# Minibinder variants against formylmethanofuran dehydrogenase subunit d

The target is subunit d of formylmethanofuran dehydrogenase from Methanothrix.

Target sequence: MAVDVKVVTYRDIFQYGAEKMGLHSEEYLRLSASIILDKGDMASLGIAEGGKVLLENELNRIVVNATASADKPHPGLAFMIKSPWSNQLEGDESCPAGASGFRGIRAVVSPSSEGITQMDEILQRLRA

Starting binder sequence: SRDYNLSPEQFRLVEIVVAHLIRQHSKFSRDMTIYFVVENAKEIFDNPDIVEYARDLAKELLQ

Computed backbone of the complex, before any changes:
Amino acid sequence: MAVDVKVVTYRDIFQYGAEKMGLHSEEYLRLSASIILDKGDMASLGIAEGGKVLLENELNRIVVNATASADKPHPGLAFMIKSPWSNQLEGDESCPAGASGFRGIRAVVSPSSEGITQMDEILQRLRA
Amino acid sequence: SRDYNLSPEQFRLVEIVVAHLIRQHSKFSRDMTIYFVVENAKEIFDNPDIVEYARDLAKELLQ
């Protein structure tokens, strides 16, 4: 089972504090390797709070934790803190969203039993 | 007068995003929260009319 989403990335003050603790810290990993999904989309995927999901598009794939959104229903829309994890799925074309006026990362979400993608793995990808 | 020149879909999307951003910063002062909403809206939307609406909406919701 899979759901198509557009991921809105944003900067969060708690991430700023976690960066001061170190980019390999557990707090930074927990905040950054996480996606906030619409409750309906989580139900469609059969995923409980804190379950692991694969995020994949034509550029790359990552495994992160999923949490349910407390916002009003927004199926097909997801939120992630902007970080090395979300950047793996963002296009090298850094152009603004143009006429659409909306930047977002297109990805397919599916349940995963794989381990959370670690910072060392992301760094190794960037060296290639 | 405040004319945002936004489509109904753009209004709805901005309202969802702003509400989310406010929720993520609910422990901070009104001014700081509005600052983070505006700065994120600039990066997300790249459209000054949308950013202006986001700012005004955040001010309204945080009264």
């Amino acid at each position: 089972m899979a759901v198509d989403v557009k991921v809105v990335t944003y900067r969060d003050i708690f991430q700023y504090g976690a960066e001061k603790m170190g980019l390999h810290s557990e707090e930074y990993l927990r905040l950054s390797a996480s996606i906030i999904l619409d409750k309906g989309d989580m139900a469609s995927l059969g995923i409980a709070e804190g379950g692991k999901v694969l995020l994949e598009n034509e550029l790359n794939r990552i495994v992160v934790n999923a949490t349910a959104s407390a916002d009003k229903p927004h199926p097909g829309l997801a939120f992630m803190i902007k970080s090395p994890w979300s950047n793996q799925l963002e296009g090298d074309e850094s152009c603004p969203a143009g006429a659409s006026g909306f930047r977002g990362i297109r990805a397919v979400v599916s349940p995963s039993s794989e381990g959370i993608t670690q910072m060392d793995e992301i760094l190794q990808r960037l060296r290639a | 007068s405040r004319d945002y020149n936004l489509s109904p879909e753009q209004f709805r999307l901005v309202e969802i995003v702003v509400a989310h951003l406010i929720r993520q910063h609910s422990k901070f002062s009104r001014d700081m929260t509005i600052y983070f909403v505006v700065e994120n809206a600039k990066e997300i939307f790249d459209n000054p009319d949308i950013v202006e609406y986001a700012r005004d909406l955040a001010k309204e919701l945080l009264q």

All structures and changes in binding described here are computational predictions, with no laboratory measurement behind them.

## 1. Phe28 to Trp and Ile44 to Thr

Changing binder Phe28 to Trp and Ile44 to Thr gives a poorer predicted binder than the start, which remains the working design. Loop residue 28 keeps target Ile13 but loses Phe14. In helix 2, Thr44 still meets target Val8 and Phe102, though a polar side chain may suit them less well. Either replacement could be responsible.

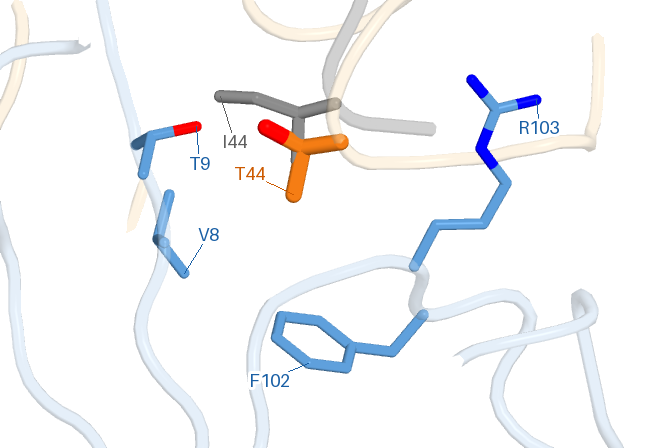
Ile44 to Thr, with the old side chain gray, the new one orange, and target Val8, Thr9, Phe102 and Arg103 blue. The close-ups each come from a single predicted structure, whose polar contacts are dashed; the text follows the consensus of the predictions, so the two can differ.

## 2. His20 to Pro

With binder His20 changed to Pro, the design ranks worse. Histidine in helix 1 lies against target Tyr10, Ile36, Asp71 and Phe79, hydrogen bonding to Tyr10 and Asp71. Proline loses both bonds, reaches only Asp71 and Phe79, and probably strains the helix.

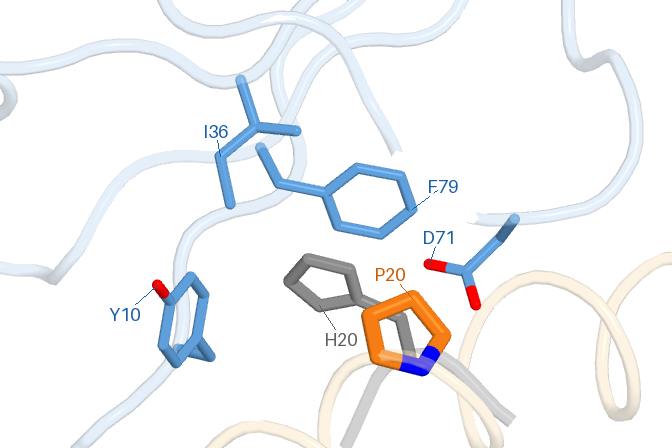
His20 to Pro, beside target Tyr10, Ile36, Asp71 and Phe79.

## 3. His20 to Phe and His25 to Phe

Changing binder His20 and His25 to Phe yields a better predicted binder, which becomes the working design. Phe20 gives up histidine's hydrogen bonds but stays against target Tyr10, Ile36 and Phe79, a largely hydrophobic patch that plausibly prefers a nonpolar ring. Residue 25, also in helix 1, only grazes target Arg11, Asp12 and Ile13 before and after. The paired change does not separate their contributions.

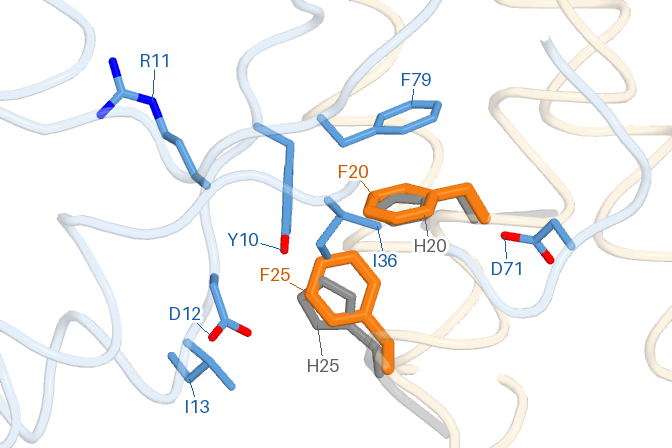
His20 to Phe and His25 to Phe, with target Tyr10 through Ile13, Ile36, Asp71 and Phe79.

## 4. Ile44 to Glu

The replacement of binder Ile44 by Glu ranks worse than the working design. Glutamate keeps target Val8 and adds a hydrogen bond to Thr9, but loses Phe102. The new bond probably cannot repay the cost of putting a charge on this nonpolar surface.

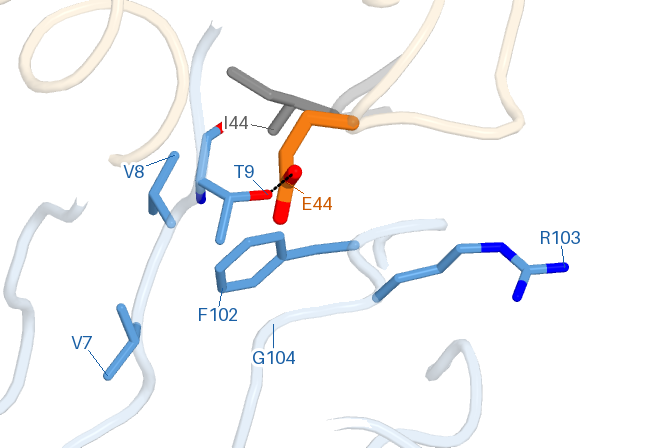
Ile44 to Glu, among target residues including Val8, Thr9 and Phe102.

## 5. Ile44 to Trp

Binder Ile44 to Trp produces a poorer predicted binder. Tryptophan retains target Val8 and Phe102, extends to Thr9 and Tyr10, and hydrogen bonds to the target backbone. These added contacts do not explain the decline, although the bulky ring may fit less comfortably than isoleucine.

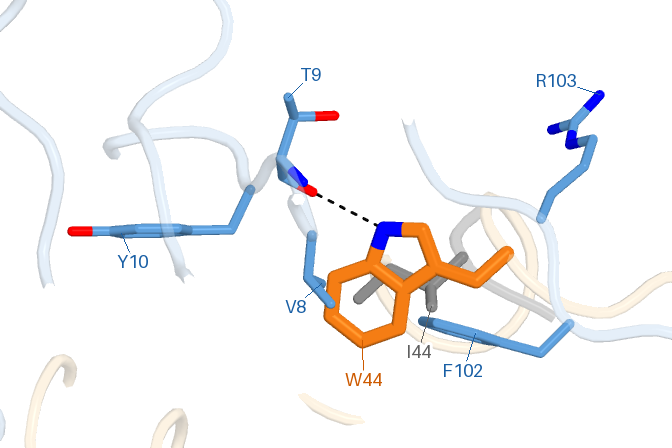
Ile44 to Trp, with target Val8, Thr9, Tyr10, Phe102 and Arg103.

## 6. Ile50 to Met

The design with binder Ile50 changed to Met ranks better, and the replacement is carried forward. Isoleucine in helix 3 scarcely reaches target Gly101, whereas methionine rests against it. Binder Asp46 also gains a backbone hydrogen bond to that glycine. A longer, flexible side chain appears to close a gap beside this target loop.

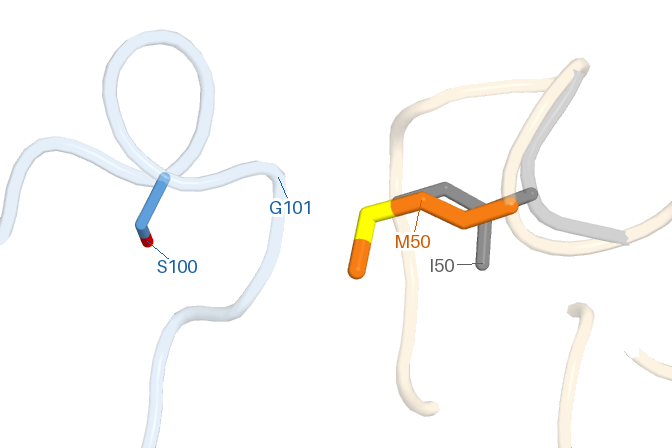
Ile50 to Met, near target Ser100 and Gly101.

## 7. Phe20 to His and Lys27 to Glu

Together, binder Phe20 to His and Lys27 to Glu rank worse. His20 keeps target Tyr10, Ile36 and Phe79 and hydrogen bonds to Asp71, while loop residue 27 touches target Phe14 in both forms. A more polar ring on the hydrophobic patch may be the cost, but the charge reversal could also contribute.

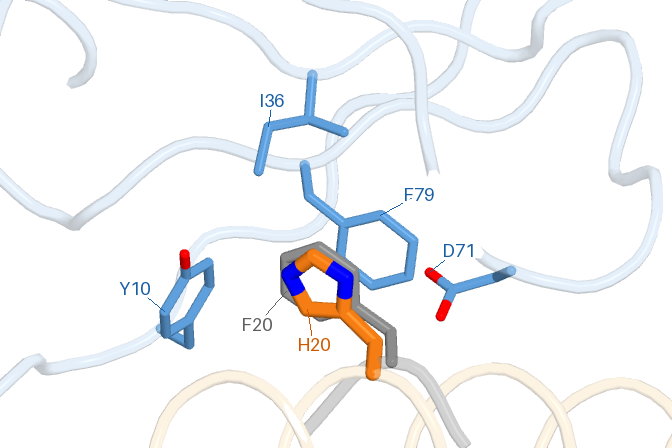
Phe20 to His, with target Tyr10, Ile36, Asp71 and Phe79.

## 8. Arg23 to Trp

Changing binder Arg23 to Trp makes a far poorer predicted binder. Arginine in helix 1 lies against target Ala70 and Asp71 and forms a salt bridge with the latter. Tryptophan keeps only the Ala70 contact, which suggests that the charge pair matters considerably.

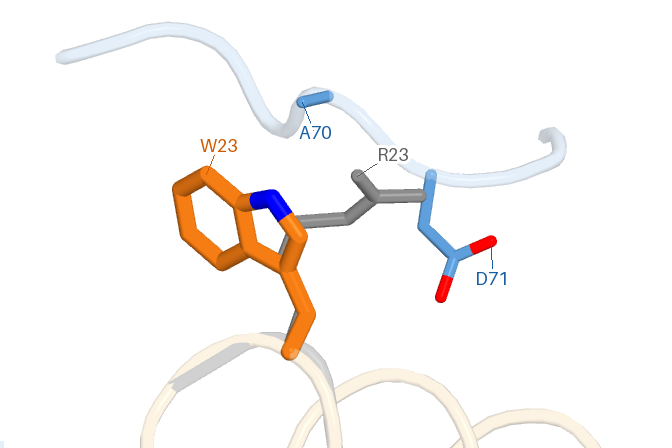
Arg23 to Trp, beside target Ala70 and Asp71.

## 9. Leu13 to Ile

Binder Leu13 to Ile leaves the ranking about the same, and the working design keeps leucine. This helix 1 residue retains target Phe102 but loses Leu77, and binder Ile44 loses its own contact with Phe102. An aliphatic side chain of the same size seems tolerable despite these losses.

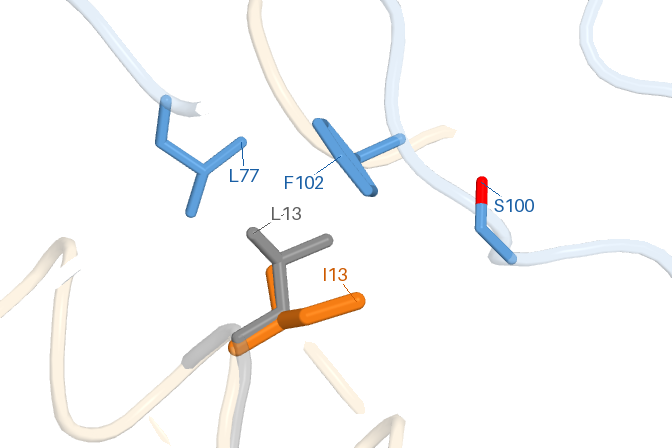
Leu13 to Ile, with target Leu77, Ser100 and Phe102.

## 10. Phe36 to Ala

Changing binder Phe36 to Ala gives a better predicted binder and a new working design. Phenylalanine in helix 2 touches target Ile13, while alanine touches both Ile13 and Phe14. Binder Phe25 gains target Asp12 and Phe14, and binder Met32 also gains Phe14, although binder Phe28 loses Ile13. Removing the ring seems to let this target loop settle between helices 1 and 2.

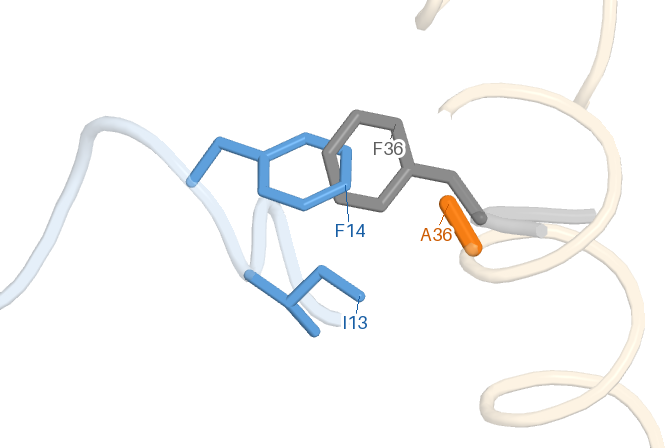
Phe36 to Ala, next to target Ile13 and Phe14.

## 11. Leu13 to Phe and Gln24 to Arg

The design combining binder Leu13 to Phe and Gln24 to Arg ranks worse. Phe13 adds target Ser100 to its contacts with Leu77 and Phe102, and residue 24 in helix 1 stays on target Tyr10. However, binder Ile44 loses target Phe102 and binder Asp46 loses target Arg103. The larger side chain at 13 may disturb that loop, though an effect of Arg24 cannot be excluded.

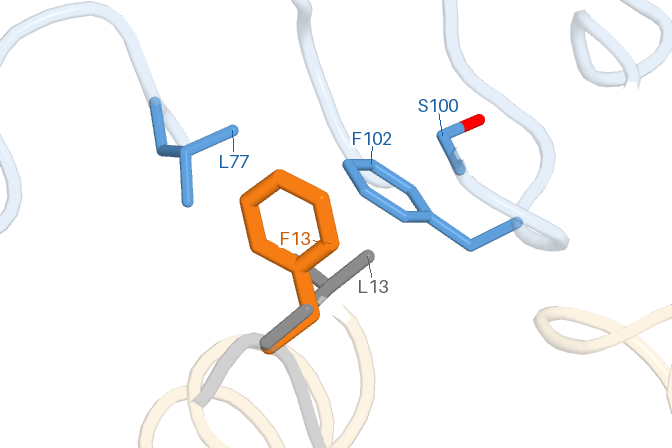
Leu13 to Phe, with target Leu77, Ser100 and Phe102.

## 12. Leu21 to Ala

With binder Leu21 changed to Ala, the design is a poorer predicted binder. Leucine in helix 1 presses against target Tyr10, whereas alanine makes no lasting target contact. The shorter side chain probably leaves part of the tyrosine ring uncovered.

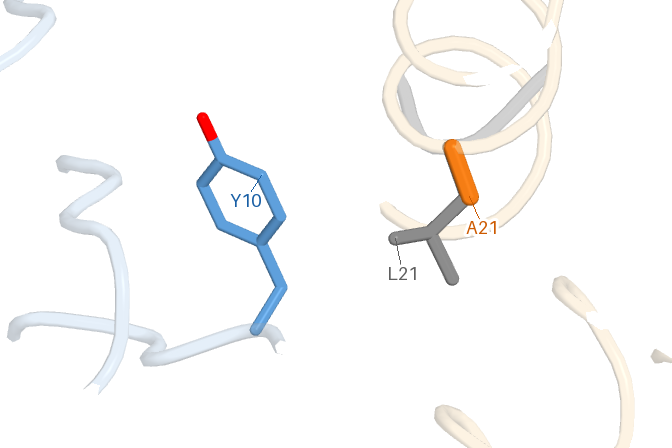
Leu21 to Ala, beside target Tyr10.

## 13. Asn40 to Lys and Phe45 to His

Binder Asn40 to Lys with Phe45 to His ranks far worse. Asn40 in helix 2 rests on target Tyr10 and hydrogen bonds to the Arg11 backbone, and lysine trades both for a bond to the Thr9 backbone. Loop residue 45 still meets target Phe102, but with a more polar ring. Binder Phe25 also loses target Asp12 and Phe14. Either replacement, or both, may account for the drop.

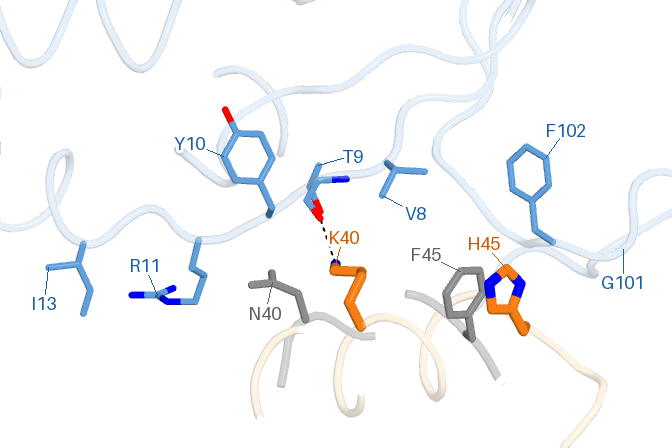
Asn40 to Lys and Phe45 to His, with target residues including Thr9, Tyr10, Arg11 and Phe102.

## 14. Phe20 to His and Asn47 to Asp

Changing binder Phe20 to His and Asn47 to Asp results in a poorer predicted binder. His20 keeps phenylalanine's neighbors and adds a hydrogen bond to target Asp71, while loop residue 47 remains at the fringe of target Gly101. Reduced hydrophobicity at 20 is a plausible cause, though it is not isolated.

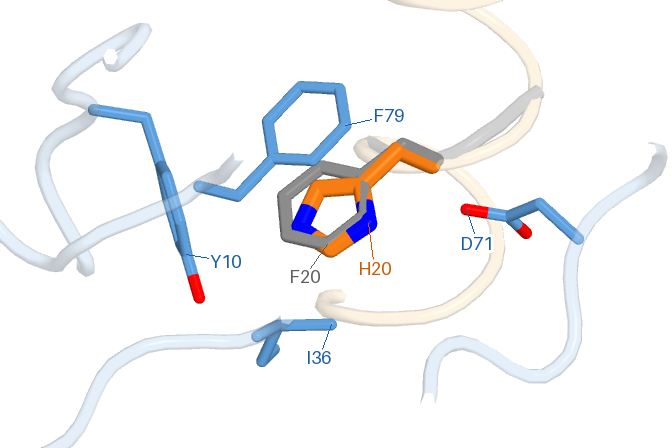
Phe20 to His, amid target Tyr10, Ile36, Asp71 and Phe79.

## 15. Phe20 to His and Phe25 to Tyr

Pairing binder Phe20 to His with Phe25 to Tyr makes the design rank far worse. His20 hydrogen bonds to target Tyr10 and Asp71. Tyr25 bonds to the backbone of target Arg11 and Ile13 and shifts its packing from Asp12 to Ile13, while binder Ala36 loses target Phe14. The added bonds may not offset the cost of removing these polar groups from water.

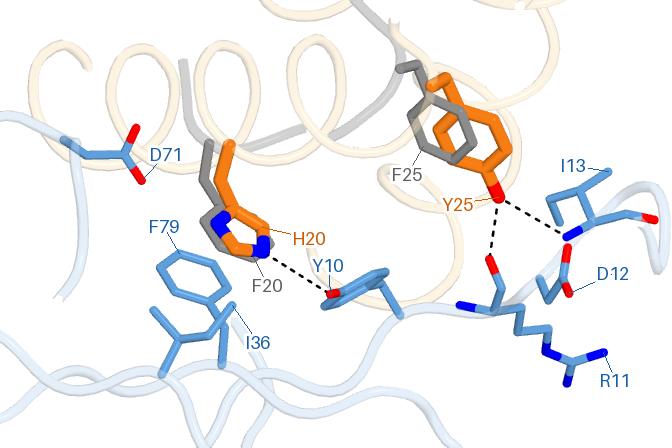
Phe20 to His and Phe25 to Tyr, with target Tyr10 through Ile13, Ile36, Asp71 and Phe79.

## 16. Ile16 to Tyr and Phe20 to Arg

The design carrying binder Ile16 to Tyr and Phe20 to Arg is a far poorer predicted binder. Tyr16 in helix 1 keeps target His74 and Leu77 and adds packing and a hydrogen bond with Pro73. Arg20 loses target Tyr10 and brings a charge against Ile36 and Phe79. That mismatch is a likely cause, although the bulkier Tyr16 may share in it.

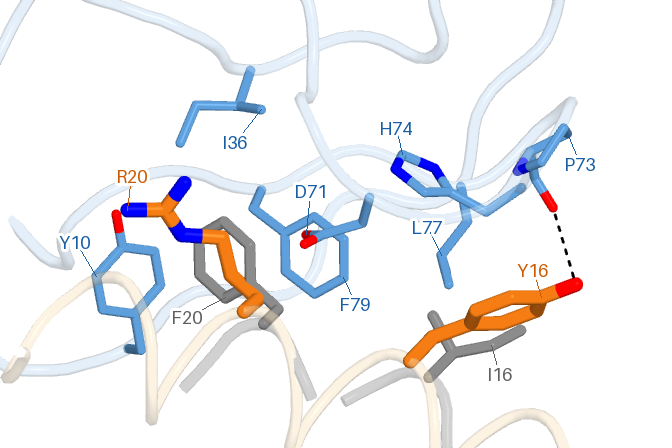
Ile16 to Tyr and Phe20 to Arg, with target residues including Tyr10, Ile36, Pro73, His74, Leu77 and Phe79.

## The best design and what the predictions favor

Design 10 is the best overall and a far better predicted binder than the start, with a confidently modelled interface. It carries His20 to Phe, His25 to Phe, Phe36 to Ala and Ile50 to Met.

Final binder sequence: SRDYNLSPEQFRLVEIVVAFLIRQFSKFSRDMTIYAVVENAKEIFDNPDMVEYARDLAKELLQ

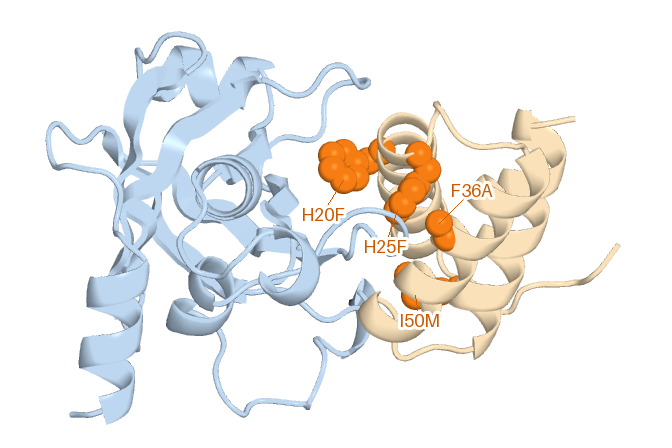
The final complex, with the target pale blue, the binder pale orange and side chains that differ from the start as orange spheres.

The predictions favor nonpolar cover for target Tyr10, Ile36 and Phe79, supplied by binder Phe20 with Leu21 alongside. Around target Ile13 and Phe14, they favor a small side chain at binder position 36, with Phe25 nearby, although Phe25 is never tested alone. On the face formed by target Val8, Gly101 and Phe102, they favor a medium-sized aliphatic residue at binder position 44 and methionine's reach at 50, and accept leucine or isoleucine at 13.

Among polar contacts, the predictions favor keeping the salt bridge from binder Arg23 to target Asp71 and, less certainly, the bond from binder Asn40 to the target Arg11 backbone. In the binder, they argue against proline at 20, probably histidine or arginine there too, alanine at 21, tryptophan at 23, and an acidic or very bulky residue at 44. Extra hydrogen bonds gained at the expense of hydrophobic fit do not improve predicted binding in this series.